The target is a 5-carboxymethyl-2-hydroxymuconate isomerase from Robiginitomaculaceae, possibly a single domain of it. The site spans two helical stretches and an adjoining loop, where nonpolar side chains lie among charged ones. The binder is a nanobody. All structures and binding effects described here are computed, and none was measured.

Target sequence: MPHIIVEHSKGIAKTLYIQRLLGHLHEAAMAMPALPTGGIRTRAQSFERYRVGDGVLGREFIYITVRIGQGREDATKREIGDVLFKVLTDFTKEHFDAGNPLSLGLELQEIKKDWTWKKNNIHDIIKGTSNG

Starting nanobody: QVQLVESGGGLVQAEGSLRLSCLVSGDISKIYLMGWYRQAPGKQREFVARIFSFGMTGYADSVRGRFTISKDNSKKTLYLQMGSLQPEDTAVYYCRLLTGKEYWGQGTQVTVSS

Numbering runs sequentially along each chain and follows no antibody scheme. Each candidate makes one change to the incumbent, the best design so far.

The first candidate, T99->A in CDR3, ranks lower than the starting design. The threonine only grazes target M30 and A31, yet the alanine variant cannot be placed reliably on the target. Such light contacts do not explain the loss.

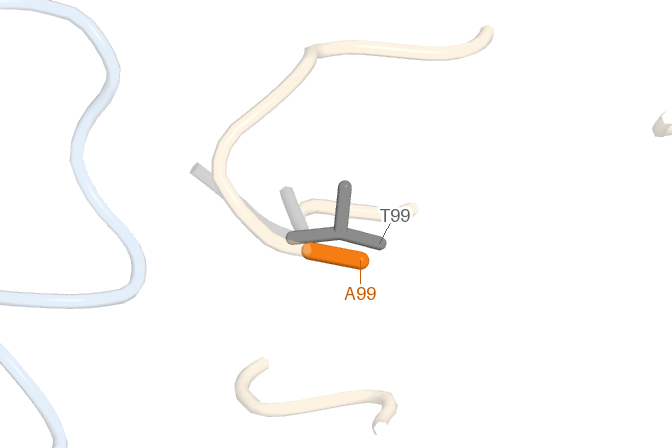
T99->A is shown with the old side chain gray and the new one orange; target residues, blue in close-ups, are too distant to be drawn here. Each close-up shows one of several predicted models, with close polar atoms joined by dashes; the discussion ignores those that don't recur across predictions.

F52->V, in CDR2, is predicted to weaken binding. The phenylalanine rests against target A28, V83 and V87, a nonpolar patch spanning both helical stretches. With valine there is no dependable pose, perhaps because the smaller side chain cannot bridge that patch.

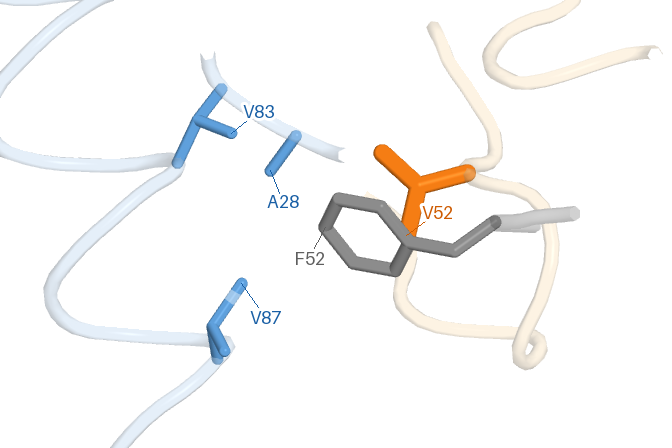
F52->V is shown with target A28, V83 and V87.

With G58->D, also in CDR2, computed binding goes up sharply, and this candidate becomes the incumbent. Glycine scarcely reaches target K86, whereas aspartate packs against it. A carboxylate plausibly suits the positive lysine, although no salt bridge is modelled. Binder R50 also gains contact with target V83, and binder M56 trades target F91 for K86, so the benefit may extend beyond the new side chain.

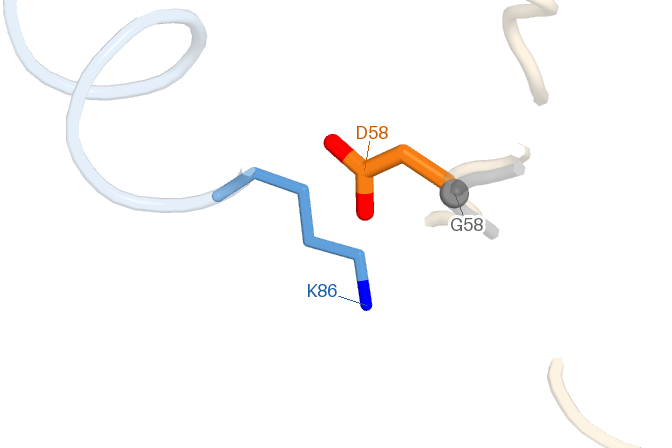
G58->D is shown with target K86.

L33->E, in CDR1, greatly decreases predicted affinity. Leucine lies against target V83, while the glutamate variant has no reliable pose. The likely cost is that of putting a charge against a nonpolar surface.

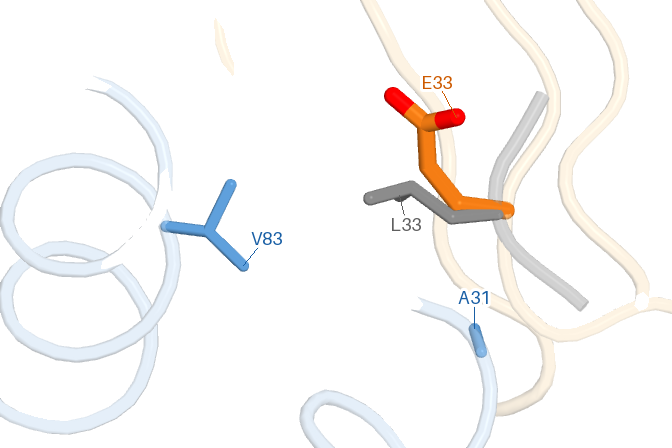
L33->E is shown with target A31 and V83, the variant laid onto the earlier design's pose.

The candidate carrying G100->N in CDR3 ranks far lower. Glycine forms a backbone-to-backbone hydrogen bond with target A31; asparagine, in a shifted pose, merely brushes target T129 and S130. Binder I31 loses target E27 and M30, and binder L33 loses target V83. New contacts from binder Y32 to target M30, R50 to E79 (a salt bridge) and S53 to E27 (a hydrogen bond) do not compensate. Glycine may allow a close backbone approach that a side chain obstructs.

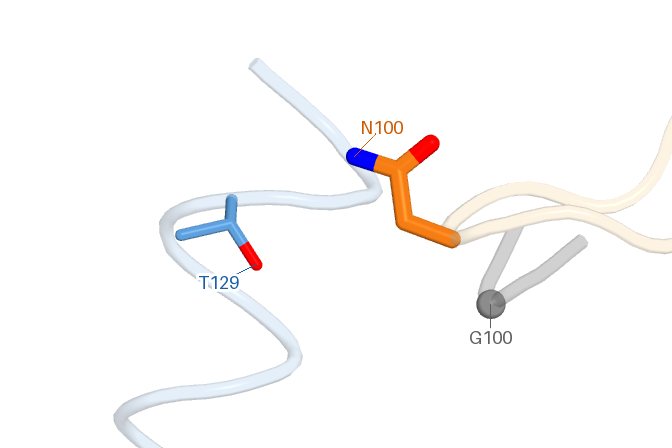
G100->N is shown with target T129, the old binder laid onto the new pose.

With T99->E in CDR3, the modelled interaction gets much weaker. Both residues touch target A31 only lightly, so the contacts leave the result unexplained. Since alanine also ranks lower here, the branched threonine may help shape the loop.

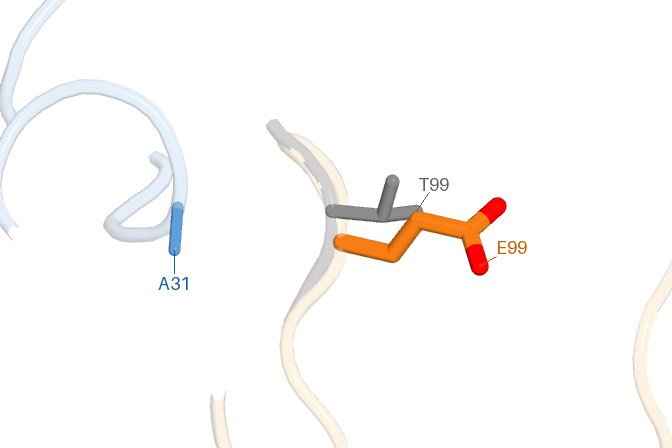
T99->E is shown with target A31.

L33->I in CDR1 increases predicted affinity and joins D58 in the incumbent. The residue's packing moves from target V83 to target A31. Isoleucine keeps the size and nonpolar character of leucine but branches nearer the backbone, a shape that may fit better against the small alanine.

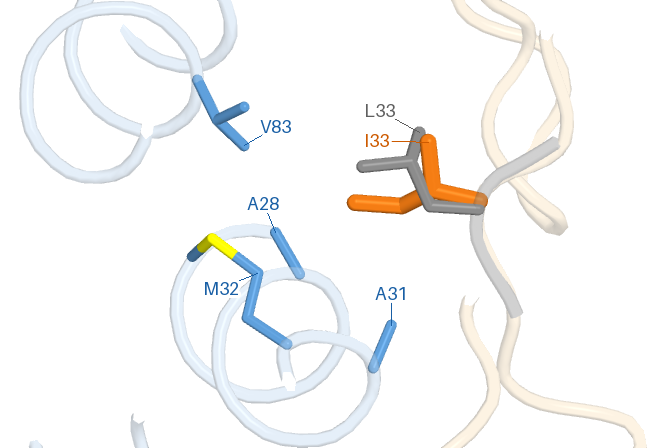
L33->I is shown with target A28, A31, M32 and V83.

Next comes F54->D in CDR2, and computed binding goes down steeply. The ring lies against target H24 and E27, whereas aspartate keeps only a marginal contact with H24. The pose shifts, and binder F52 loses target A28 and V87. An unfavorable approach between binder R64 and target K86 also disappears, without rescuing the design. Lost packing and repulsion from target E27 may both contribute.

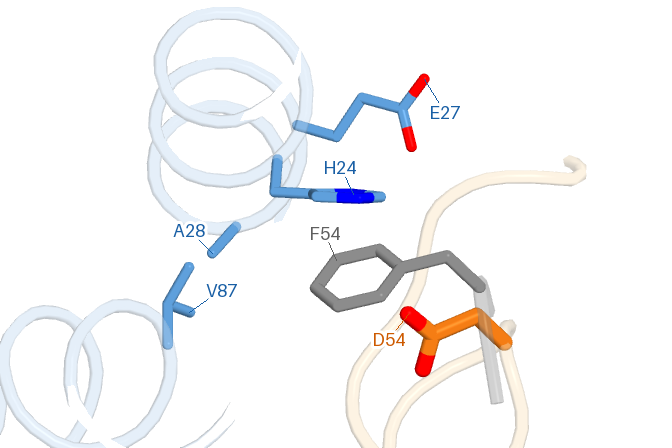
F54->D is shown with target H24, E27, A28 and V87.

I31->R, in CDR1, ranks lower than the incumbent. Isoleucine covers target E27, M30 and A31; arginine retains the first two but gives up A31. No salt bridge to E27 appears, so the new charge seems to offer little in return for the lost nonpolar contact.

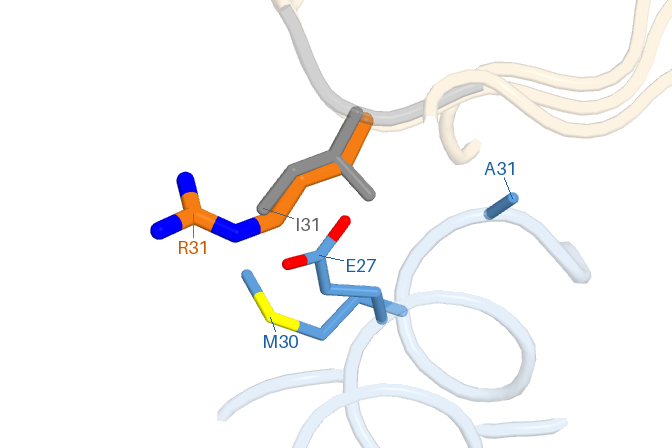
I31->R is shown with target E27, M30 and A31.

F54->P in CDR2 leaves predicted affinity about the same and is not carried forward. The binder adopts a different pose, in which proline meets target E27, M30 and A31 instead of the ring's H24 and E27. Set beside the aspartate result, this suggests that nonpolar packing matters more here than aromaticity, though the altered pose limits the comparison.

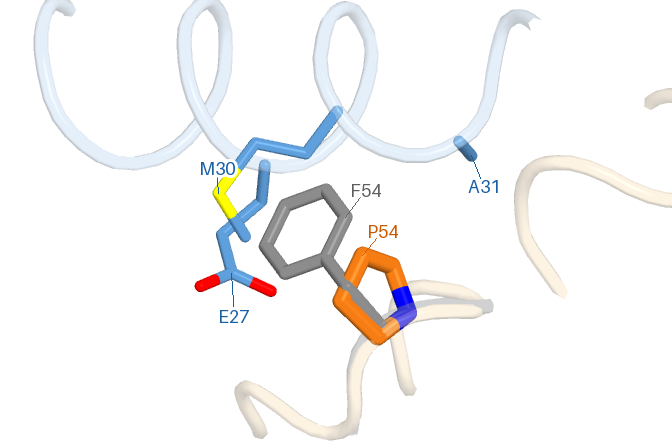
F54->P is shown with target E27, M30 and A31, the old binder laid onto the new pose.

E102->I, in CDR3, is predicted to weaken binding considerably. Isoleucine packs against target P33, which glutamate hardly reaches, but binder L98 loses its own contact with that proline. Binder I31 also leaves target E27 and M30, while binder Y32 picks up M30 and A31 and binder S53 hydrogen-bonds to E27. The added contact appears to come at the expense of a better arrangement.

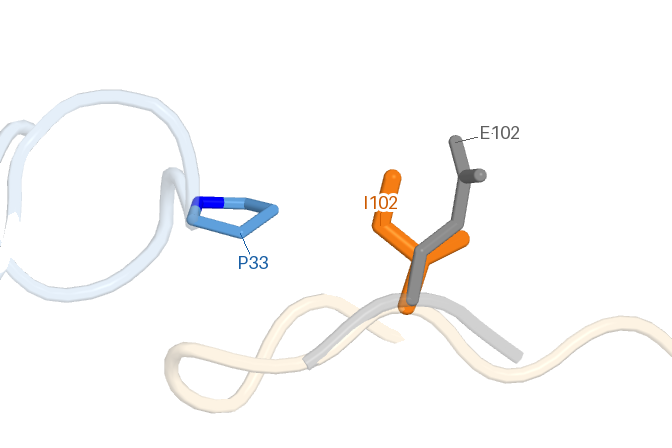
E102->I is shown with target P33.

After M56->W in CDR2, the modelled interaction gets weaker. Methionine lies along target K86, V87 and D90. Tryptophan keeps V87 and D90 and adds target H24 and F91, but loses K86. A flexible chain that reaches the lysine may suit this surface better than a broad, rigid ring.

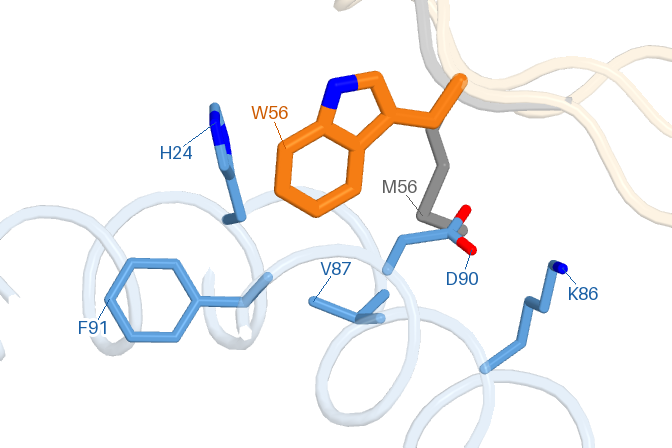
M56->W is shown with target H24, K86, V87, D90 and F91.

The CDR1 change I33->V ranks far lower. Isoleucine sits against target A31, and with valine no pose is assigned with confidence. Valine has the same branching but one carbon fewer, which suggests that reach matters here as well as shape.

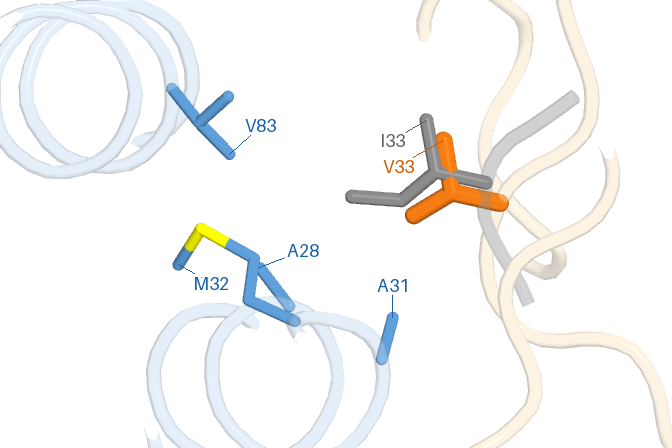
I33->V is shown with target A28, A31, M32 and V83.

With F52->D in CDR2, predicted affinity decreases sharply. The ring that covers target A28, V83 and V87 is gone, and no trustworthy pose emerges. Together with the valine result at this position, this points to a need for both bulk and nonpolar character.

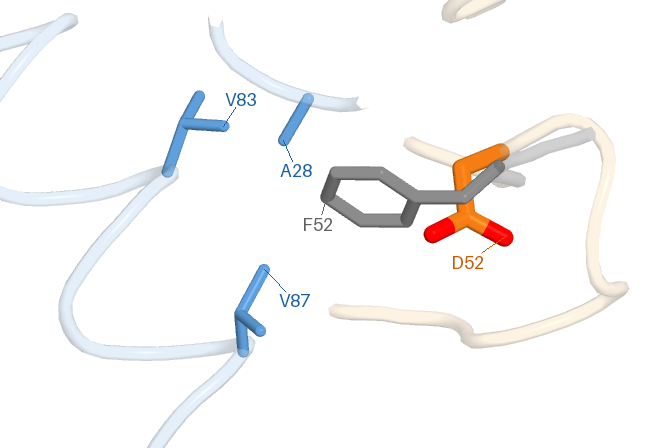
F52->D is shown with target A28, V83 and V87.

L98->G, in CDR3, makes the modelled interaction much weaker. Leucine rests on target P33, whereas glycine only skims target A31. Binder T99 loses the backbone hydrogen bond to A31 that it has in the incumbent, and binder I31 loses target E27 and M30. Binder Y32 gains M30 and A31, and binder S53 bonds to E27, without making up the difference. The leucine probably helps hold CDR3 against the target's loop.

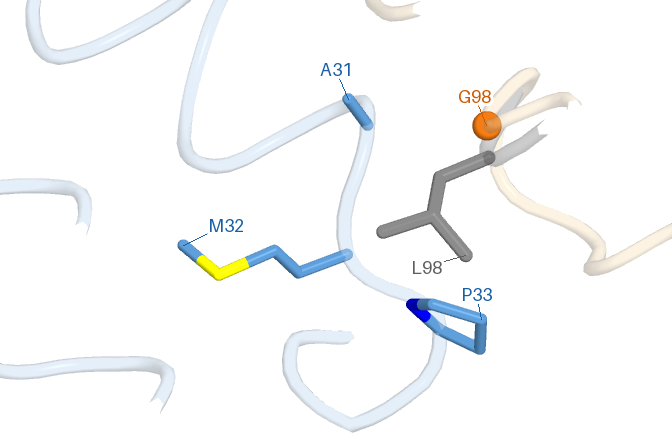
L98->G is shown with target A31, M32 and P33.

The best design overall carries G58->D and L33->I. It ranks far higher than the starting nanobody, and its interface is predicted with confidence.

Final nanobody: QVQLVESGGGLVQAEGSLRLSCLVSGDISKIYIMGWYRQAPGKQREFVARIFSFGMTDYADSVRGRFTISKDNSKKTLYLQMGSLQPEDTAVYYCRLLTGKEYWGQGTQVTVSS

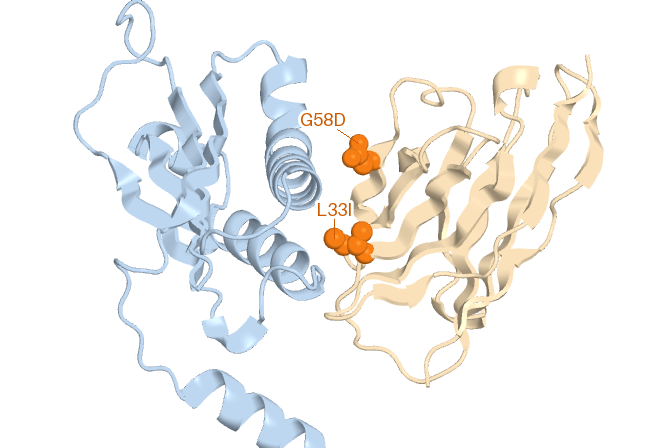
The final complex is shown with the target pale blue, the binder pale orange, and the side chains from L33->I and G58->D as orange spheres.

Against this target, the predictions favor a closely fitted nonpolar core with complementary polar groups beside it. The binder does best with a large hydrophobic ring at 52 over target A28, V83 and V87, isoleucines at 31 and 33 against target A31, and a nonpolar residue at 54 near target E27. Around target K86, aspartate at binder 58 and flexible methionine at 56 are preferred. In CDR3, leucine at 98 covers target P33, while T99 and G100 offer backbone hydrogen bonds to target A31. Binder Y37 and R96 engage target E79 through a hydrogen bond and a salt bridge, respectively, though neither position is varied.

The predictions disfavor acidic side chains at binder 33, 52, 54 and 99, and smaller ones at 33, 52, 98 and 99. They also argue against arginine at 31, tryptophan at 56, asparagine at 100 and isoleucine at 102. The last three each make new contacts while displacing existing ones, and computed binding goes down in every case.